# Side-chain replacements in a minibinder against a bacterial acyl-CoA thioesterase

The site on this bacterial acyl-CoA thioesterase posed a problem of mixed chemistry. Its helices and strands placed nonpolar side chains beside charged ones, so a binder had to cover hydrophobic surface while compensating polar groups for the water they lost.

Target sequence: MGWVYYACYLHYFEVARSDLIRSLWKSYRSIEEEDDLRLPVIEAKCRYVSGARYEDELDIYTVLLLEGIKLHFQYEVRDATSDALIAEGSTVHCFVDSKGRPKRPPDSFKQFYQS

Starting minibinder, 93 residues: GERELPSPIRQLLLQAYFLFKEYEADLSEEELREFRRRVGARNRGRLAASPEFIARARDLVRRIEAARGDPAALRALFEEAVALLDEAERAAQ

Co-folded model of the target and the binder:
């Protein structure tokens, strides 16, 4: 079957936000190793507008918004050729320590976000 | 497929795009689409990302947030966003 399975879009979101955070601040690996923090997904939403095939080239647009202690990501998935909206969604995250306890964003994150 | 990492200026201009959409600025779908395509996903084109451009983009995002509910202000800020994008594209050549 040549169609992208709907759950795959959540994986596309994960790749996009990982790239974003690594580009603007630091990798998830560094966050874990240097700060002893993780960024689990608290909430995920996806609206499927149309289908895409596995061979299709997709553009993924994403933005990060900090609201209190929560990180909100918003996503649009579009066909790279036609610019048709394929899917859109959002995820919500919170910093936690290795024991799963909620933590405030570290100062370095706030400096990146505000700078 | 493989994707290039987003740049700081591109992320800020995409943030502006999402805010213009969310605040339902008095902008046509074509204007928003053209702006988003020029900003691009995954660093498809080069944009100058000096500290000056980044600071201007960040200030722009703050002003867009403050203009929620003000269509005339949002329209003016969109024109500023396009001008900043024009300058960043030109400076990268």
């Amino acid at each position: 079957m040549g169609w992208v399975y709907y759950a795959c879009y959540l994986h596309y979101f994960e790749v996009a936000r990982s790239d974003l955070i690594r580009s603007l601040w630091k990798s998830y690996r560094s966050i874990e190793e240097e700060d002893d923090l993780r960024l689990p997904v608290i909430e995920a939403k996806c609206r499927y507008v149309s289908g895409a095939r596995y061979e299709d080239e997709l553009d993924i647009y994403t933005v990060l918004l900090l609201e209190g202690i929560k990180l909100h990501f918003q996503y649009e998935v579009r066909d790279a050729t036609s610019d048709a909206l394929i899917a859109e969604g959002s995820t919500v995250h919170c910093f936690v320590d290795s024991k799963g306890r909620p933590k405030r964003p570290p100062d370095s994150f706030k400096q990146f976000y505000q700078s | 497929g493989e994707r290039e990492l987003p740049s700081p200026i591109r992320q800020l201009l995409l943030q502006a795009y999402f805010l213009f959409k969310e605040y339902e600025a008095d902008l046509s779908e074509e204007e928003l689409r053209e702006f988003r395509r020029r900003v691009g996903a995954r660093n498809r084109g080069r944009l100058a990302a000096s500290p000056e451009f980044i600071a201007r983009a960040r200030d722009l995002v703050r002003r867009i947030e403050a203009a929620r509910g003000d269509p005339a202000a949002l329209r003016a800020l969109f024109e500023e966003a396009v001008a900043l994008l024009d300058e960043a594209e030109r400076a990268a050549q």

All complexes were modeled, and the binding outcomes were predicted from them rather than measured. In each round, a script made replacements in the baseline, the best design up to that point.

## 1. Q15D

Gln15, in the binder's first helix, lay against target Val63 and Leu65. Aspartate was predicted to impair binding severely and was discarded. No reliable binding arrangement emerged, possibly because a charge is costly to bury against these nonpolar strand residues.

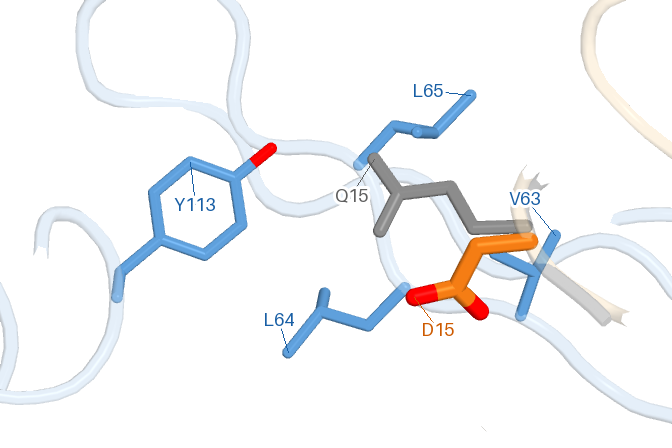
Q15D is shown near target Val63 and Leu65, with the old side chain gray, the new one orange and target residues blue. Throughout, dashed lines are the polar contacts of just the one model drawn; some don't hold up in repeat predictions, and the text doesn't count them.

## 2. F18I

Binder Phe18, in the same helix, covered target Tyr61, Val63, Gln74 and Glu76. Predicted binding was greatly impaired, and the baseline stood. The variant could not be placed reliably; the shorter, β-branched isoleucine may have fitted this strand surface poorly.

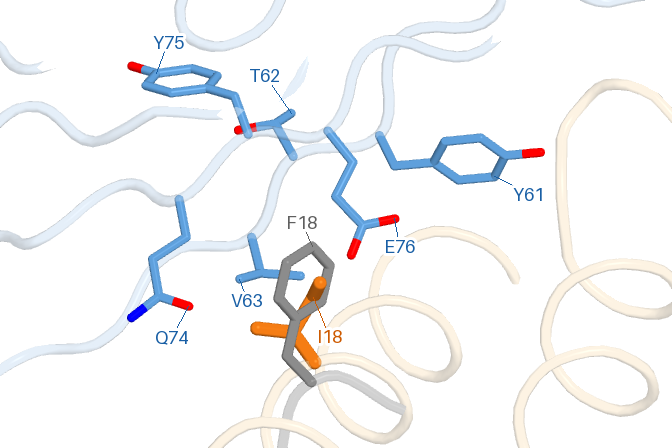
F18I is shown with target Tyr61, Val63, Gln74 and Glu76.

## 3. L5K and A41Y

The binder's first-helix Leu5 touched target Asp19, and its loop residue Ala41 touched target Tyr61. The pair left predicted binding essentially unchanged and was not kept. Lys5 found no lasting partner and Tyr41 only grazed target Leu20 and Thr62, suggesting that neither original contact was critical.

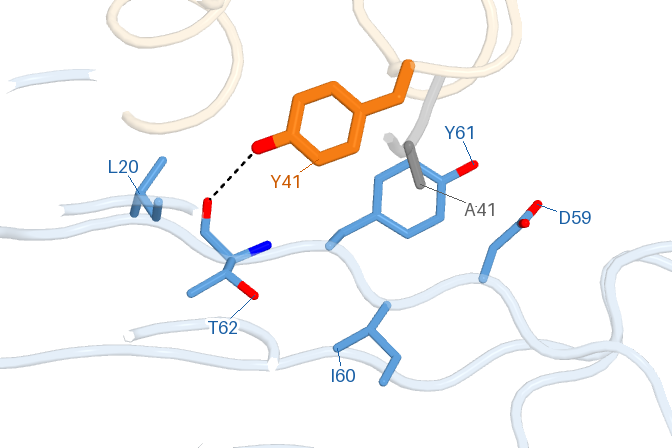
A41Y appears with target Leu20, Tyr61 and Thr62.

## 4. S7A

Ser7, in the binder's first helix, only brushed target Leu24. Alanine was predicted to improve binding and entered the baseline. It rested against target Ser23, while elsewhere binder Leu14 reached target Val63 and binder Arg42 lost its salt bridge to target Asp59. A small, helix-favoring residue may have seated the helix better.

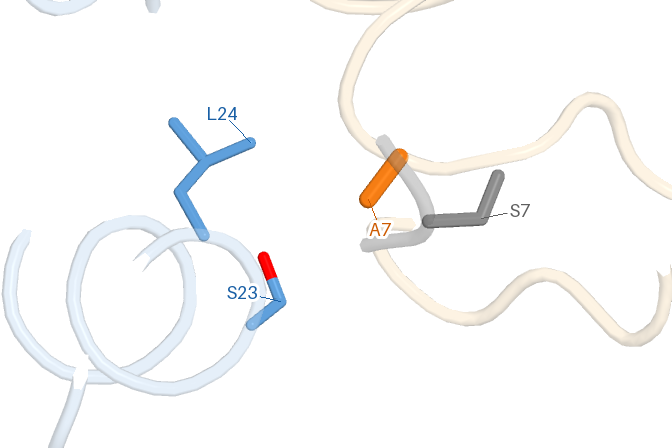
S7A is shown beside target Ser23 and Leu24.

## 5. A7I and K21V

Binder Ala7 touched target Ser23, and Lys21, farther along the binder helix, formed salt bridges with target Glu76 and Glu88. Together the replacements were predicted to impair binding, so neither was retained. Ile7 made no persistent contact, and Val21 merely grazed Glu76. Either added bulk or lost charge pairing could have been responsible.

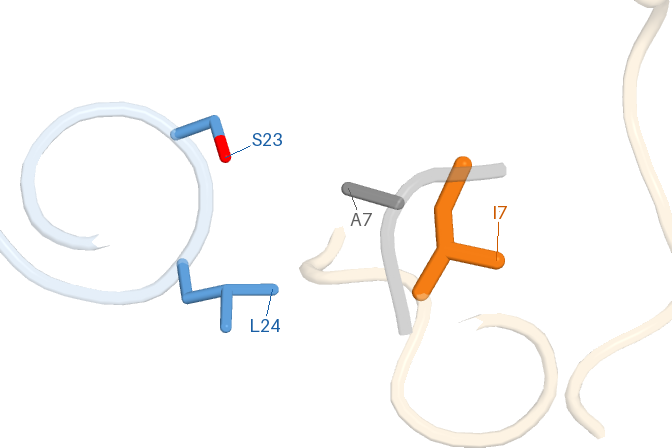
A7I appears beside target Ser23 and Leu24.

## 6. Y17R and R36W

Binder Tyr17, in the first helix, hydrogen-bonded to target Glu76. Binder Arg36, in the second, hydrogen-bonded to target Tyr61 and formed salt bridges with target Glu76 and Asp83, despite lying against the target's Arg78. A large impairment of binding was predicted, leaving the baseline unchanged. No dependable complex resulted, perhaps because both replacements disturbed the polar network around Glu76.

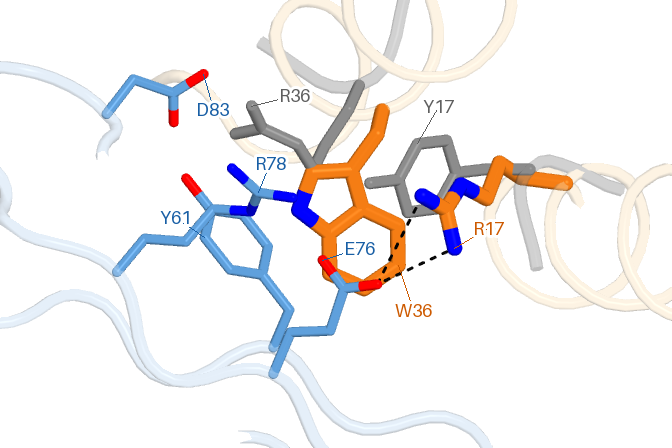
R36W and Y17R are shown with target Tyr61, Glu76, Arg78 and Asp83.

## 7. P8K and Q15N

In the binder's first helix, Pro8 skimmed target Leu24 and Gln15 contacted target Leu65. This pair was predicted to improve binding, and both were carried forward. Lys8 hydrogen-bonded to target Ser115, while Asn15 lightly touched target Val63 and Leu65. The new bond or the removal of a helical proline may have helped, although neither replacement was tested alone.

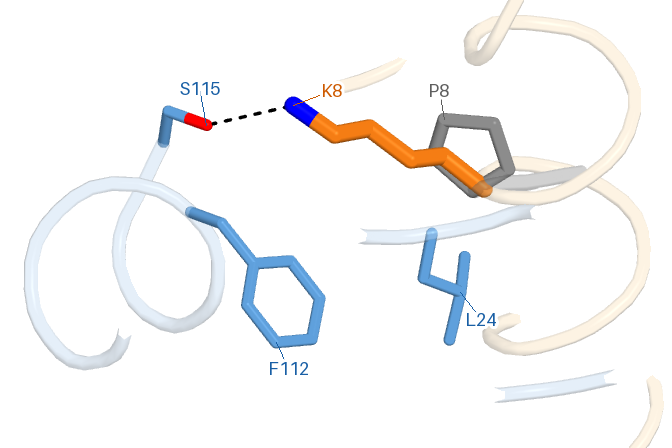
P8K appears with target Leu24, Phe112 and Ser115.

## 8. F18Y and R36M

Binder Phe18 lay on target Val63 and Glu76, while binder Arg36 linked target Tyr61, Glu76 and Asp83. The replacements were predicted to impair binding sharply and were dropped. The model gave no trustworthy arrangement. Methionine could not form salt bridges, and the tyrosine hydroxyl may have added a burial cost.

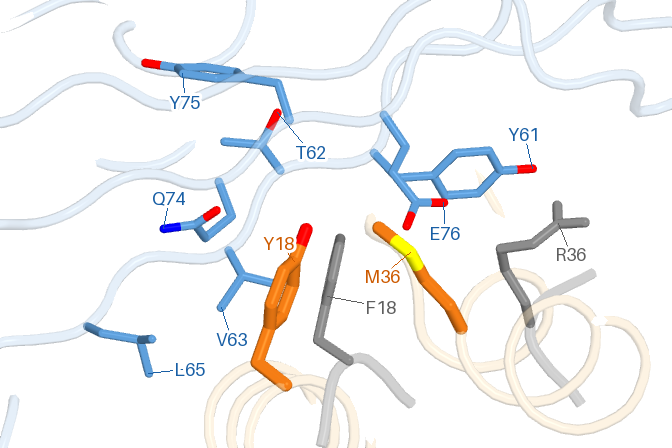
R36M and F18Y are shown with target Tyr61, Val63 and Glu76.

## 9. Q11F and R36F

Gln11, in the binder's first helix, touched target Leu24 and Val63 and hydrogen-bonded to the backbone of target Leu64; binder Arg36 still held its polar network. Two phenylalanines greatly impaired predicted binding, and the baseline was retained. The binder's position became uncertain, plausibly because neither ring could supply the former hydrogen bonds.

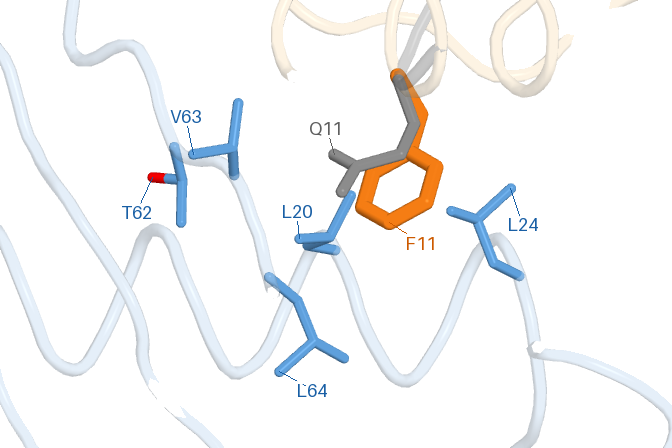
Q11F appears with target Leu24, Val63 and Leu64.

## 10. Q11N and I54V

Binder Gln11 bonded to the target's Leu64 backbone, and Ile54, in the binder's third helix, grazed target Ser115. Binding was predicted to improve, making this the new baseline. Asn11 kept the backbone bond and nestled against target Leu24 and Leu64, while Val54 remained peripheral. Binder Arg3 gained a hydrogen bond to the target's Trp25 backbone, and binder Glu4 and Ala7 reached Leu24. The shorter amide may have drawn the helix closer, though its effect was not isolated.

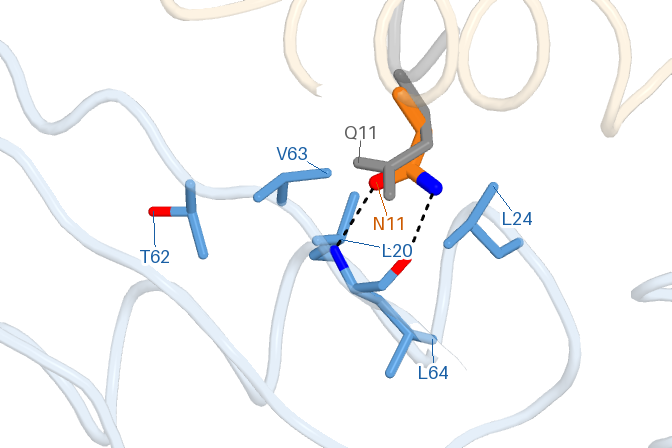
Q11N is shown with target Leu24, Val63 and Leu64.

## 11. L14F and F18I

The binder's first-helix Leu14 only skimmed target Tyr61, Thr62 and Val63, while its Phe18 covered target Val63, Gln74 and Glu76. The combination was predicted to impair binding and was set aside. Phe14 made fuller contact than leucine had, but Ile18 missed Glu76, and binder Lys21 lost its salt bridge to target Glu88. The added packing apparently did not offset the costs.

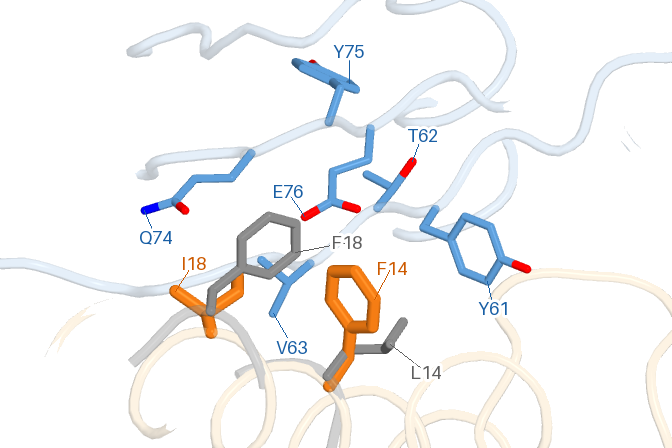
F18I and L14F appear with target Tyr61, Thr62, Val63, Gln74 and Glu76.

## 12. R36Y

Binder Arg36 hydrogen-bonded to target Tyr61 and paired with target Glu76 and Asp83. Tyrosine alone was predicted to impair binding severely, so arginine stayed. As with every other replacement here, no reliable complex was obtained, suggesting that the two carboxylates needed a positive partner.

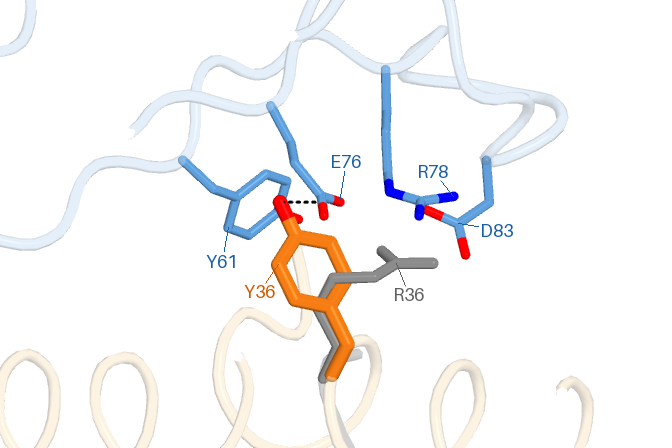
R36Y is shown with target Tyr61, Glu76, Arg78 and Asp83.

## 13. A7R

Binder Ala7 sat against target Ser23 and Leu24. With arginine, predicted binding was strongly impaired, and alanine was kept. Arg7 retained only the Ser23 contact, while binder Arg3 and Glu4 lost their respective contacts with target Trp25 and Leu24. The long side chain probably displaced the start of the helix.

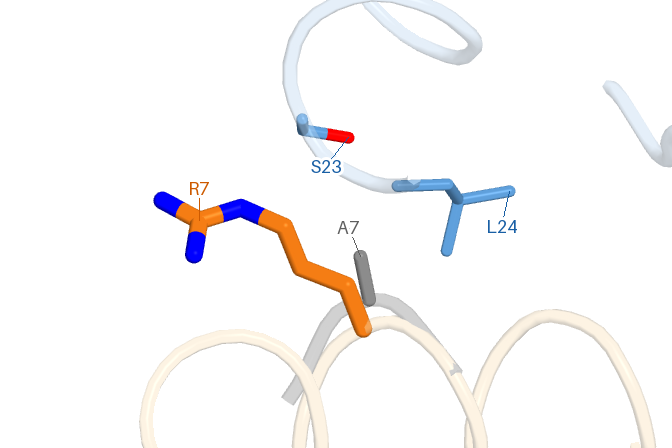
A7R appears beside target Ser23 and Leu24.

## 14. Y17K and R58H

Binder Tyr17 hydrogen-bonded to target Glu76, and the binder's third-helix Arg58 bonded to the backbone of target Tyr113, Gln114 and Ser115. The pair was predicted to impair binding greatly and was not adopted. Lys17 formed a salt bridge to Glu76 as binder Lys21 lost its own, and His58 kept a backbone bond only to Ser115. Competition between the lysines or histidine's shorter reach could explain the result.

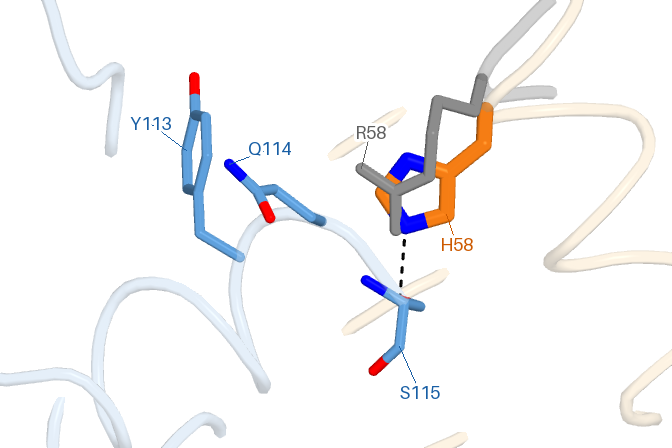
R58H is shown with target Tyr113, Gln114 and Ser115.

## 15. E4Y and N11K

Binder Glu4 and Asn11 both touched target Leu24, with Asn11 also bonded to the target's Leu64 backbone. The prediction was a large impairment of binding, and the baseline held. Tyr4 contacted target Ser23 and Leu24, but Lys11 lost Leu64, and binder Arg3 lost target Trp25. Exchanging a bonded amide for a charge among leucines may have been costly.

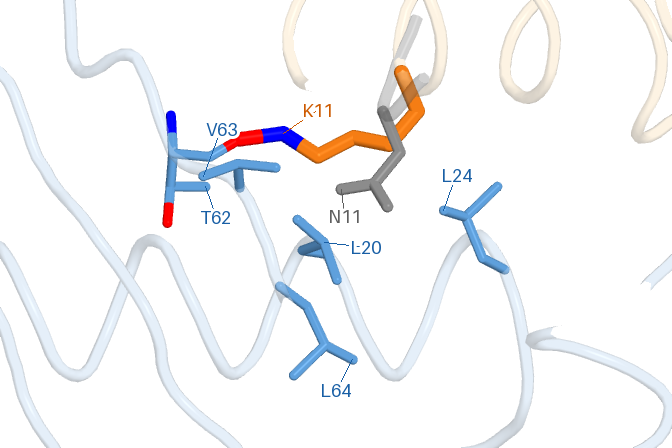
N11K appears with target Leu20, Leu24 and Leu64.

## 16. F18L

Binder Phe18 contacted target Val63, Gln74 and Glu76. Leucine was predicted to leave binding about the same, and phenylalanine remained. Leu18 kept Val63 and Gln74, so an aromatic ring seemed dispensable. Isoleucine had touched the same residues in round 11, so these contacts did not explain its poorer showing; β-branching may have mattered.

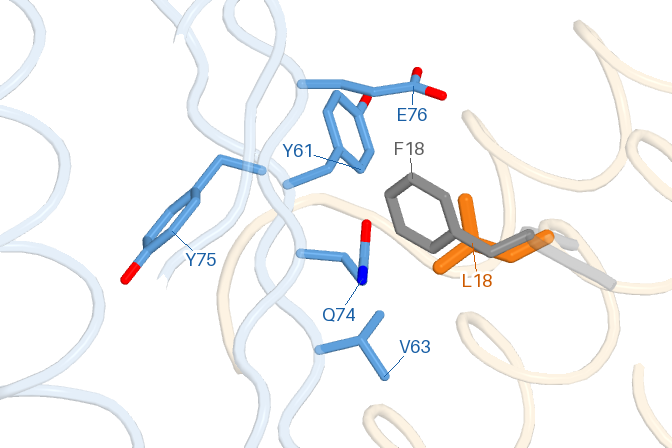
F18L is shown with target Val63, Gln74 and Glu76.

## 17. N11T and R58V

Binder Asn11 and Arg58 hydrogen-bonded to the target backbone, at Leu64 and from Tyr113 to Ser115, respectively. Replacing both was predicted to impair binding severely, and neither change was kept. Thr11 touched only target Leu24, and Val58 scarcely reached target Gln114 and Ser115. Lost backbone bonds were a likely cause, though the two effects could not be separated.

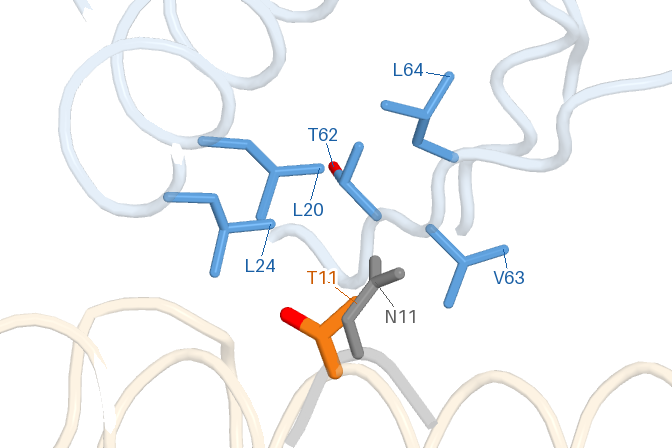
N11T appears with target Leu24, Val63 and Leu64.

## The final design and what the predictions favored

The best design came from round 10 and carried S7A, P8K, Q11N, Q15N and I54V. It was predicted to bind far better than the starting design, with a confidently modeled interface.

Final sequence: GERELPAKIRNLLLNAYFLFKEYEADLSEEELREFRRRVGARNRGRLAASPEFVARARDLVRRIEAARGDPAALRALFEEAVALLDEAERAAQ

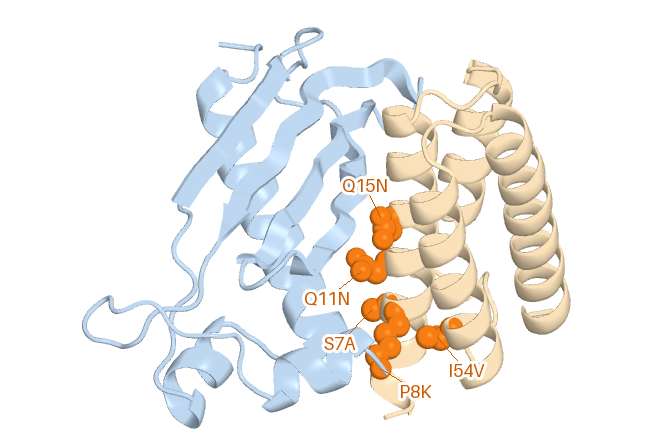
The final complex is shown with the target pale blue, the binder pale orange and side chains that differ from the start as orange spheres.

Along the binder's first helix, the predictions favored a small alanine at position 7 against target Ser23 and Leu24, and phenylalanine or leucine at 18 over target Val63 and Gln74. Paired replacements also supported lysine at 8 near target Ser115, a short amide at 11 for the target's Leu64 backbone, and a neutral amide at 15 beside target Leu65.

The clearest polar preference was for binder Arg36, bridging target Glu76 and Asp83. Less direct evidence favored keeping binder Tyr17 and Lys21 around Glu76, and binder Arg58 against the target's C-terminal backbone. Binder positions 5 and 41 appeared tolerant. The predictions disfavored bulk at 7, negative charge at 15, isoleucine at 18, uncharged replacements at 36, and combinations that gave up the backbone hydrogen bonds made from 11 or 58.